The nanobody studied here covers a largely β-strand surface of a DUF3006 domain-containing protein from Bacilli, where exposed charges lie beside a hydrophobic patch. The structures are computed, and every statement about binding is a prediction with no affinity measurement behind it.

Target sequence: MKGVLDRFESQQKAVILIEEIQKEWVVPRSILPEGSSKNTWFTIEEQGDTFKIKGIDEKLTKEKAQSSAALLKKLRAKNTGSKFKRKSD

Starting nanobody: EVQLVESGGGLVQPGGSLRLSCTTSTSIFRRSDMGWYRQAPGKQRELVASITTGGSTNYADSMKGRFTISRDNARNTVFLEMNNLTTEDTAVYYCNALYYISGGFGFSYWGQGTQVTVSS

A model of the two together, with the target as the first chain:
């Protein structure tokens, strides 16, 4: 399953959102993979009654960042804000 | 099932004061850092204040001096005293618990929110 780094709480804790199970998982900051920042996506494995971070999902992290960057690039290049609206979820 | 119940919201004039309360079970409260967040329409949810189990407080820069967070462990209740309110403080205010189980691991829980409206 997938989780995203939502926020840091103090210098010692992080909160990861796991949408598939609708949980906000609090972890020690020290267990985060190197290169983790706000909006980093992880692959998470359920192990019994707990969870384990398997690693950074670099493809998903880039896809989410590229979607935002692509929108900004379009707006800047065309100098137009008017597009048909998609349903927001 | 974890439930955080906020109360104390309402309509107030600019310059007025409100006190928000959030209550949960003893088992959740005693192991939780508690916090208040707010979300105005069209804006992201933002931290207002937090308080650790040991009583250490943290405030967002924009709230310092006007808002006070406190906790009453005997009543399993966290409070937010809000003074000198302005229309910019209009938002839904959410209680948050960072509940610790072991080894620094745990879960974050949210209340349903209480509306604060500052208007003359």
């Amino acid at each position: 399953m997938k989780g995203v780094l939502d926020r840091f709480e103090s210098q010692q804790k992080a909160v990861i959102l796991i949408e598939e199970i609708q949980k906000e998982w609090v972890v020690p900051r020290s267990i985060l993979p190197e290169g983790s920042s706000k909006n980093t996506w992880f692959t998470i494995e359920e192990q019994g009654d707990t969870f384990k971070i398997k690693g950074i999902d670099e493809k998903l992290t880039k896809e989410k960042a590229q979607s935002s960057a692509a929108l900004l690039k379009k707006l800047r290049a065309k100098n137009t804000g008017s597009k048909f609206k998609r349903k927001s979820d | 099932e974890v439930q955080l119940v906020e109360s104390g919201g309402g309509l107030v004039q600019p310059g007025g004061s409100l006190r928000l309360s959030c209550t949960t079970s003893t088992s959740i409260f005693r192991r939780s850092d508690m916090g208040w967040y707010r979300q105005a329409p069209g804006k992201q949810r933002e931290l207002v204040a937090s308080i650790t189990t040991g009583g250490s407080t943290n405030y967002a820069d924009s709230m310092k001096g006007r808002f006070t967070i406190s906790r009453d462990n005997a009543r399993n209740t966290v409070f937010l005293e809000m003074n000198n309110l302005t229309t910019e403080d209009t938002a839904v205010y959410y209680c948050n618990a960072l509940y610790y189980i072991s080894g620094g691991f745990g879960f974050s829980y949210w209340g349903q929110g209480t509306q604060v409206t500052v208007s003359s």

Residues are numbered sequentially along each chain, not by an antibody scheme. The binder's CDR3 runs along a target strand, with backbone hydrogen bonds from Gly106 to target Val26 and from Ser108 to target Glu24. Between them, binder Phe107 rests against target Lys23, Trp25 and Phe51, while binder Phe105 covers target Trp25, Val27, Pro28 and Ile31. Framework Tyr37 and Trp110 hydrogen-bond to target Glu9 and Glu24, respectively.

All edits are to the binder. Each variant is built on and compared with the reference, the best design so far, which at first is the starting nanobody.

## Variant 1: L98F, G104K, G106W

These three CDR3 edits greatly reduce predicted binding. In the reference, Leu98 lies against target Glu9, Gly104 grazes the target around Lys13 and Pro28, and Gly106 pairs with the target strand. Enlarging all three may crowd the loop, but the variant has no reliable pose in which to check this.

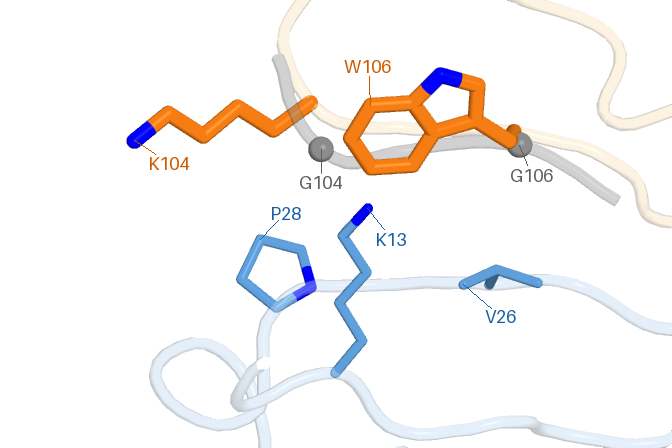
G106W and G104K near target Lys13, Val26 and Pro28, with old side chains in gray, new ones in orange and target residues in blue. Here and below, any dashes link polar atoms that lie close in one sampled model; some don't hold up in repeat predictions, and the text doesn't count them.

## Variant 2: G106Q, S108K

With G106Q and S108K, computed binding goes down sharply. Both positions pair with the target backbone in the reference, and the Ser108 hydroxyl can supply the additional hydrogen bonds to target Arg7 and Glu24. That hydroxyl is now gone, but no dependable complex emerges, and the two edits cannot be separated.

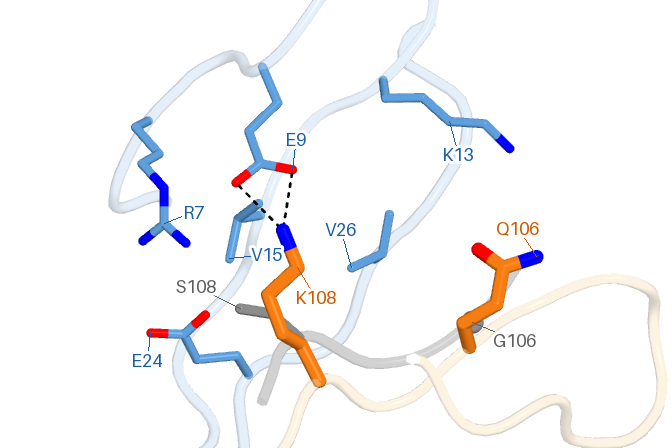
S108K and G106Q, with target Arg7, Glu9, Glu24 and Val26.

## Variant 3: G106R, F107D

The variant carrying G106R and F107D is predicted to bind far more weakly. Its placement is uncertain. Aspartate replaces the ring that lay against target Trp25 and Phe51, and burying a carboxylate there would plausibly be costly, whatever the arginine contributes.

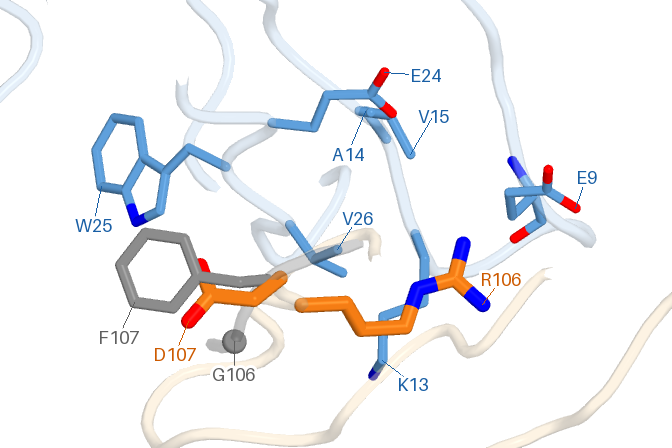
G106R and F107D laid onto the earlier pose, with target Glu24, Trp25 and Val26.

## Variant 4: L98Y, G104D

Predicted binding falls steeply with L98Y and G104D. Tyrosine adds bulk where leucine met target Glu9, and aspartate adds charge at a glycine that only skimmed the target. Glycine permits backbone angles that other residues resist, so loop shape may matter, though no trustworthy pose confirms it.

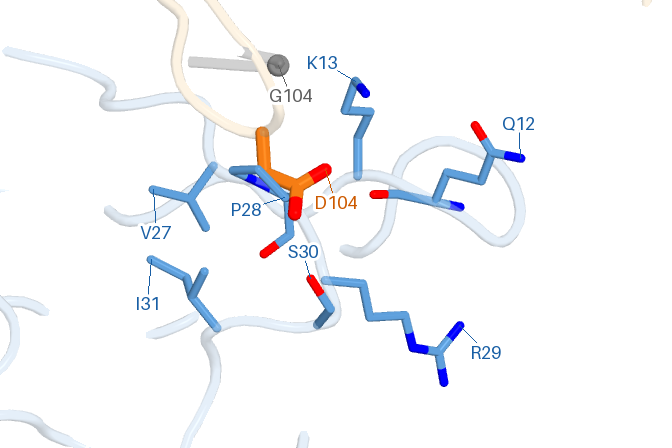
G104D laid onto the earlier pose, with target Lys13, Val27 and Pro28.

## Variant 5: L98Y, Y100L, F105N

Together, L98Y, Y100L and F105N leave predicted binding much reduced. The model cannot place this variant with confidence. It lacks the tyrosine that leaned on target Lys13, and the small, polar Asn105 is probably poor cover for target Trp25, Val27 and Ile31.

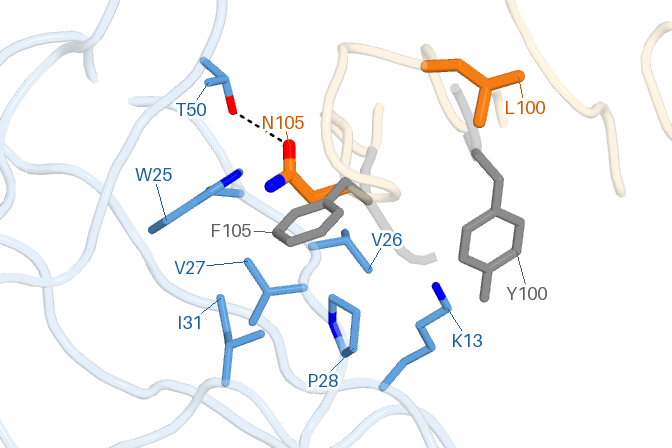
F105N and Y100L, with target Lys13, Trp25, Val27 and Ile31.

## Variant 6: L98V, G104Y, G106M

Computed binding drops a long way with L98V, G104Y and G106M. The side chain facing target Glu9 shrinks, while both glycines near target Val26 gain large ones. With no well-defined complex, the cause remains open.

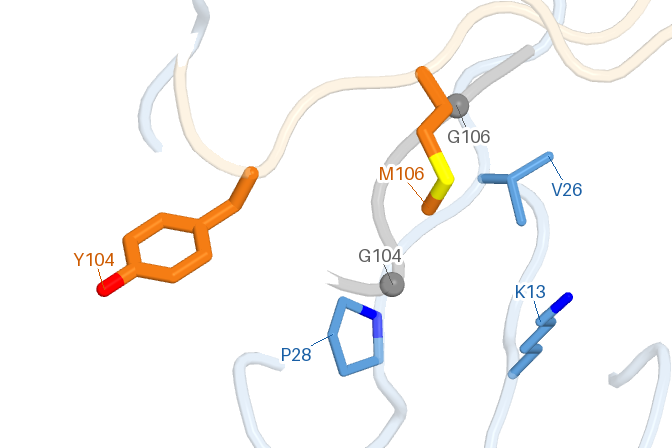
G106M and G104Y, with target Lys13, Val26 and Pro28.

## Variant 7: N96F, Y100K, F105L

N96F, Y100K and F105L give a variant expected to bind much more weakly. Asn96 had only marginal contact with target Arg7. Leucine keeps position 105 hydrophobic, but Lys100 brings a positive charge to a position that contacted target Lys13. Repulsion is conceivable, although the pose is too uncertain to show it.

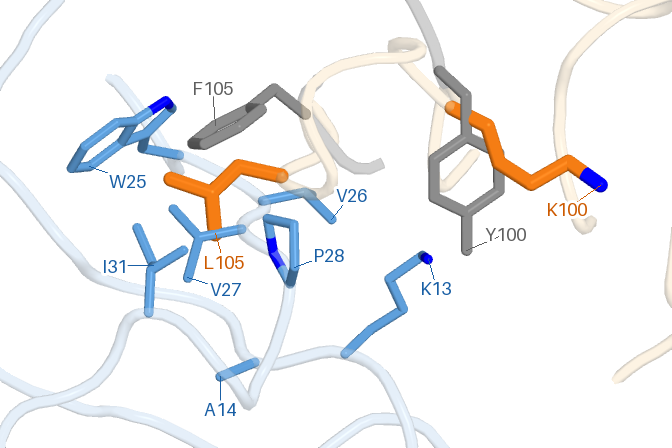
F105L and Y100K laid onto the earlier pose, with target Lys13, Trp25 and Val27.

## Variant 8: I28F, Y99E, F105M

Predicted binding is improved by I28F, Y99E and F105M, and this variant becomes the reference. Neither position 28, in CDR1, nor position 99 touches the target consistently, before or after. Met105 keeps the packing on target Trp25 and Val27 but gives up Pro28 and Ile31.

The pose shifts. Binder Leu98 moves from target Glu9 to Val26, and binder Tyr109 settles against target Lys23, while the contacts of binder Tyr37 with Glu9 and binder Tyr100 with Lys13 are lost. Flexible methionine may let the loop seat differently, but the contacts do not clearly explain the gain or assign it to one edit.

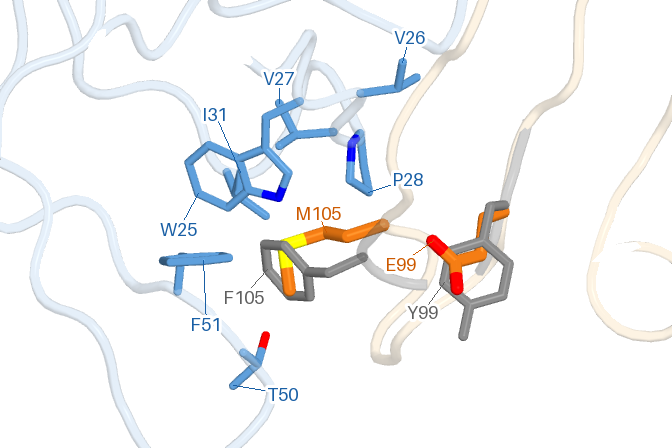
F105M and Y99E, with the old binder laid onto the new pose beside target Trp25, Val27, Pro28 and Ile31.

## Variant 9: G104W, M105W

With G104W and M105W, the binder is predicted to bind far more weakly. Trp104 does pack against target Pro28, and Trp105 keeps target Trp25 while exchanging Val27 for Thr50. However, the pose moves and binder Tyr109 loses its packing on target Lys23. The two large rings seem to displace the loop more than they help it.

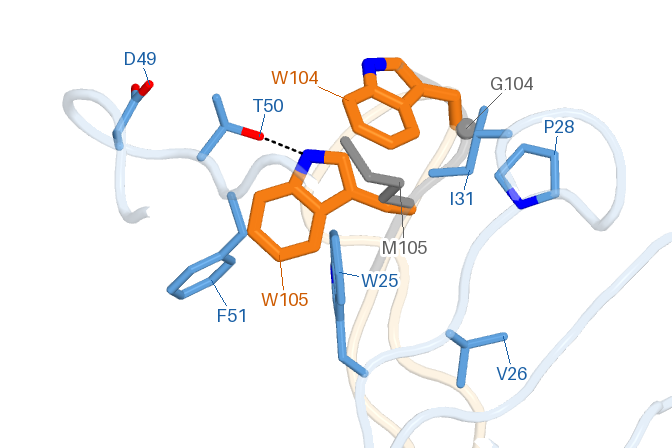
M105W and G104W, with target Trp25, Pro28 and Thr50.

## Variant 10: I101F, G106D, Y109L

Computed binding goes down heavily with I101F, G106D and Y109L. In the reference, Ile101 touches target Thr50, and Tyr109 both packs against and hydrogen-bonds to target Lys23. Leucine has no hydroxyl to offer, and Asp106 puts a charge beside nonpolar target Val26. Either could hurt, but no credible pose distinguishes them.

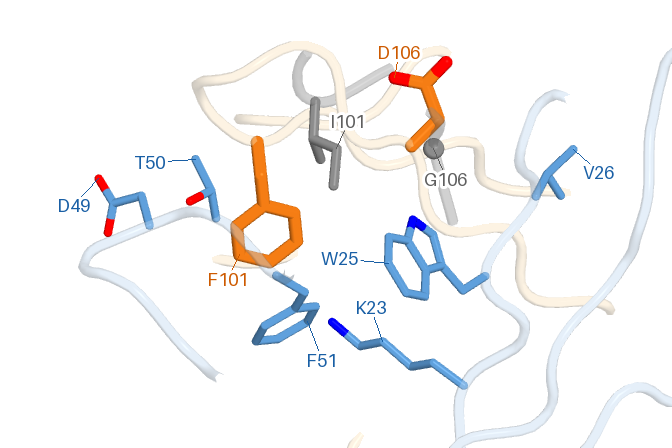
G106D and I101F, with target Val26, Thr50 and Phe51.

## Variant 11: G104F, G106L

The pair G104F and G106L greatly reduces predicted binding. Hydrophobic side chains might seem suited to nearby target Val26 and Pro28, yet the model finds no convincing complex. Replacing both glycines may restrict the loop too much.

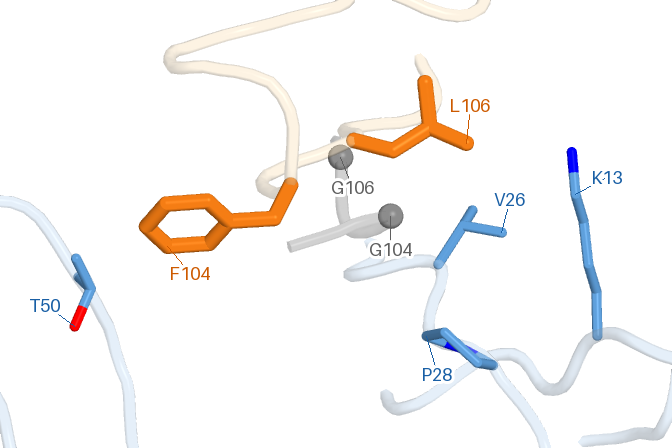
G106L and G104F, with target Lys13, Val26 and Pro28.

## Variant 12: M105F, G106A, F107R

Much weaker binding is predicted for M105F, G106A and F107R. The binder adopts a different pose. Phe105 takes over the site on target Ile21, Lys23, Trp25 and Phe51 that Phe107 held, Ala106 pairs with target Glu24 instead of Val26, and Arg107 only brushes Glu24. The loop has apparently slipped by two residues along the strand, suggesting that this site prefers an aromatic ring to arginine.

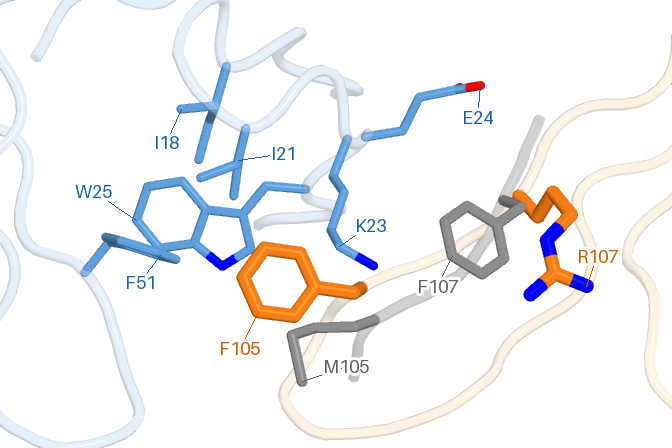
M105F and F107R, with the old binder laid onto the new pose beside target Ile21, Lys23, Trp25 and Phe51.

## Variant 13: F107T, Y109F

F107T with Y109F sends computed binding far down. No pose is reliable. Threonine is probably too small to span target Ile21, Trp25 and Phe51, and Phe109 lacks the hydroxyl available for bonding to target Lys23.

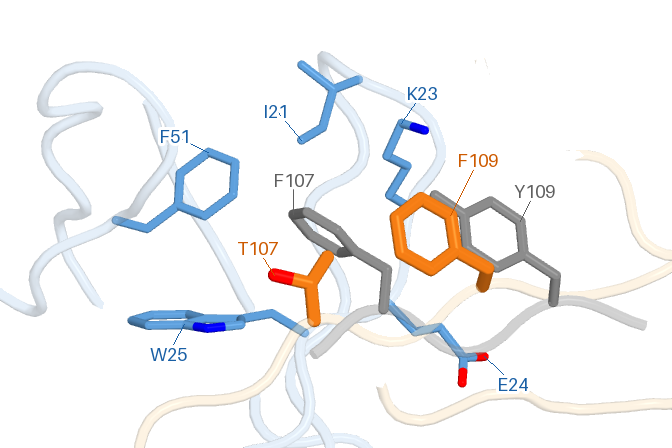
F107T and Y109F, with target Ile21, Lys23, Trp25 and Phe51.

## Variant 14: S102G, F107V, Y109W

Predicted binding is greatly reduced by S102G, F107V and Y109W. In a shifted pose, Val107 reaches only target Lys23, abandoning Ile21, Trp25 and Phe51. Trp109 still packs against Lys23 but without the hydrogen bond, and position 102 loses its faint contact with target Thr50. Hydrophobicity at 107 appears insufficient without size.

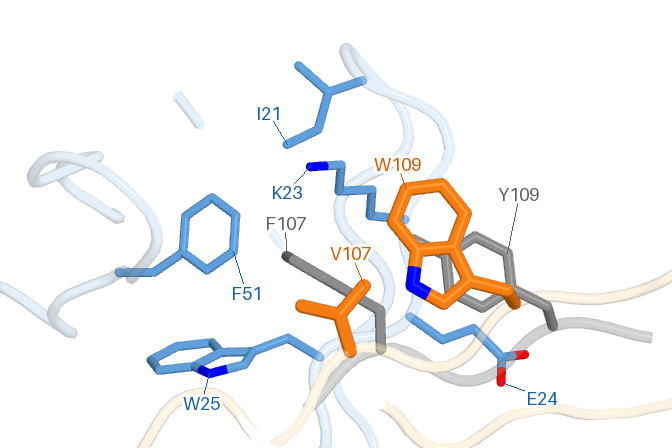
F107V and Y109W, with target Ile21, Lys23, Trp25 and Phe51.

## Variant 15: G103D, G106M, F107W

With G103D, G106M and F107W, predicted binding is essentially unchanged, and the reference stays. Trp107 retains the phenylalanine's contacts and extends to target Ile18 and Glu24. Met106 keeps the backbone bond to target Val26 and also packs against it, so glycine is not indispensable here. Asp103, like its predecessor, scarcely meets target Pro28. The gains may be offset as the pose shifts, since binder Leu98 loses its packing on target Val26 and binder Tyr109 its packing on target Lys23.

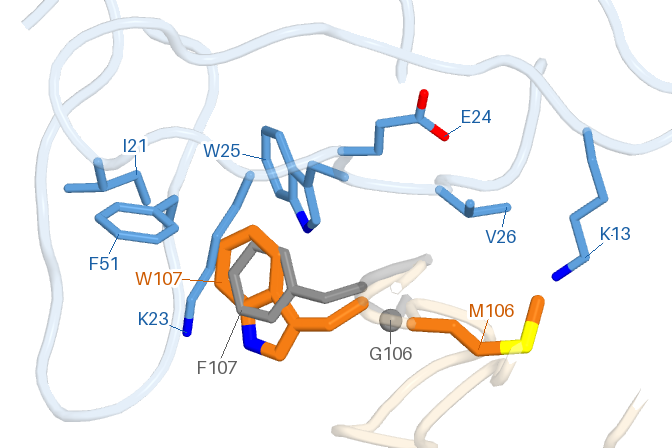
F107W and G106M, with target Ile21, Trp25, Val26 and Phe51.

## Variant 16: L98I, S108K

The variant with L98I and S108K is predicted to bind more tightly, and it becomes the reference. Ile98 packs against target Val26 as leucine did. Lys108 preserves the backbone bond to target Glu24, lays its chain across Glu24 and Val26, and forms a salt bridge with target Glu9, despite the like charge of target Arg7 nearby.

The pose shifts, costing binder Tyr109 its packing on target Lys23 but bringing binder Glu1 and Val2 against Lys83 and Phe84 in the target's C-terminal tail. The salt bridge plausibly helps, though neither edit is isolated. S108K also appears in variant 2, so its value may depend on the surrounding sequence.

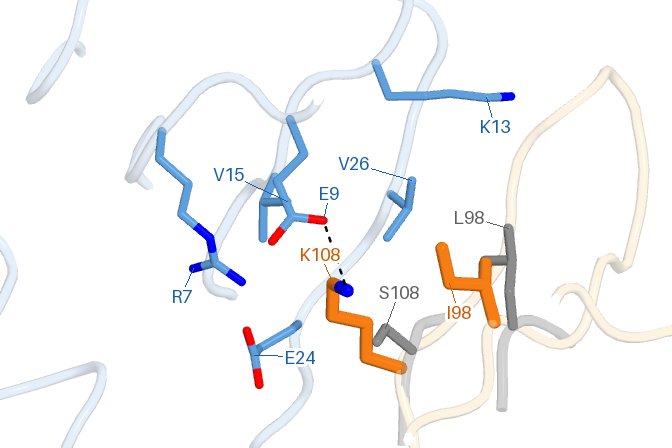
S108K and L98I, with target Arg7, Glu9, Glu24 and Val26.

## The resulting design

Variant 16 is the best design overall, carrying I28F, L98I, Y99E, F105M and S108K. Its predicted binding is greatly improved over the start, although the modelled interface is only moderately confident.

Final nanobody: EVQLVESGGGLVQPGGSLRLSCTTSTSFFRRSDMGWYRQAPGKQRELVASITTGGSTNYADSMKGRFTISRDNARNTVFLEMNNLTTEDTAVYYCNAIEYISGGMGFKYWGQGTQVTVSS

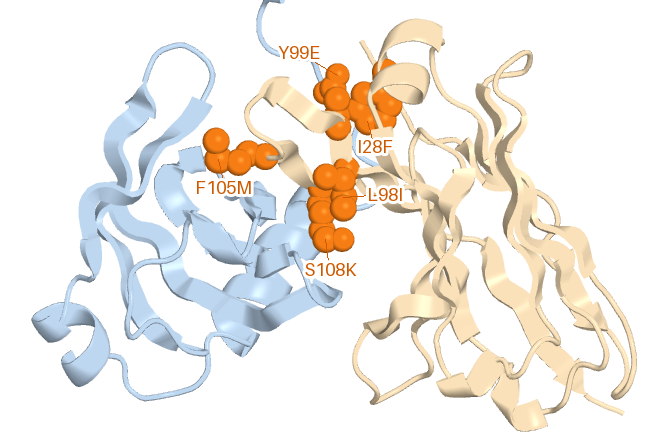
The final complex, with the target in pale blue, the binder in pale orange and side chains that differ from the start as orange spheres.

Two edits that make no steady contact when introduced now meet the target's tail: Phe28 packs against Phe84 and Arg86, and Glu99 forms a salt bridge with Arg86. Binder Trp110 and Gly111 also form backbone hydrogen bonds with target Gly81.

The predictions favor a CDR3 whose backbone pairs with target Glu24 and Val26 through positions 108 and 106. Position 107 needs a large aromatic side chain, phenylalanine or possibly tryptophan, against target Ile21, Lys23, Trp25 and Phe51. The favored design adds methionine at 105 over target Trp25 and Val27, an aliphatic residue at 98 against target Val26, and lysine at 108 reaching target Glu9, with aromatic and acidic partners for the tail at 28 and 99.

Because edits always come in groups, the cautions are inferences. The predictions disfavor small or charged residues at 107, replacing Gly104 or Tyr109, and aromatic rings at 98. Glycine remains the safest choice at 106, where methionine is tolerated in only one combination.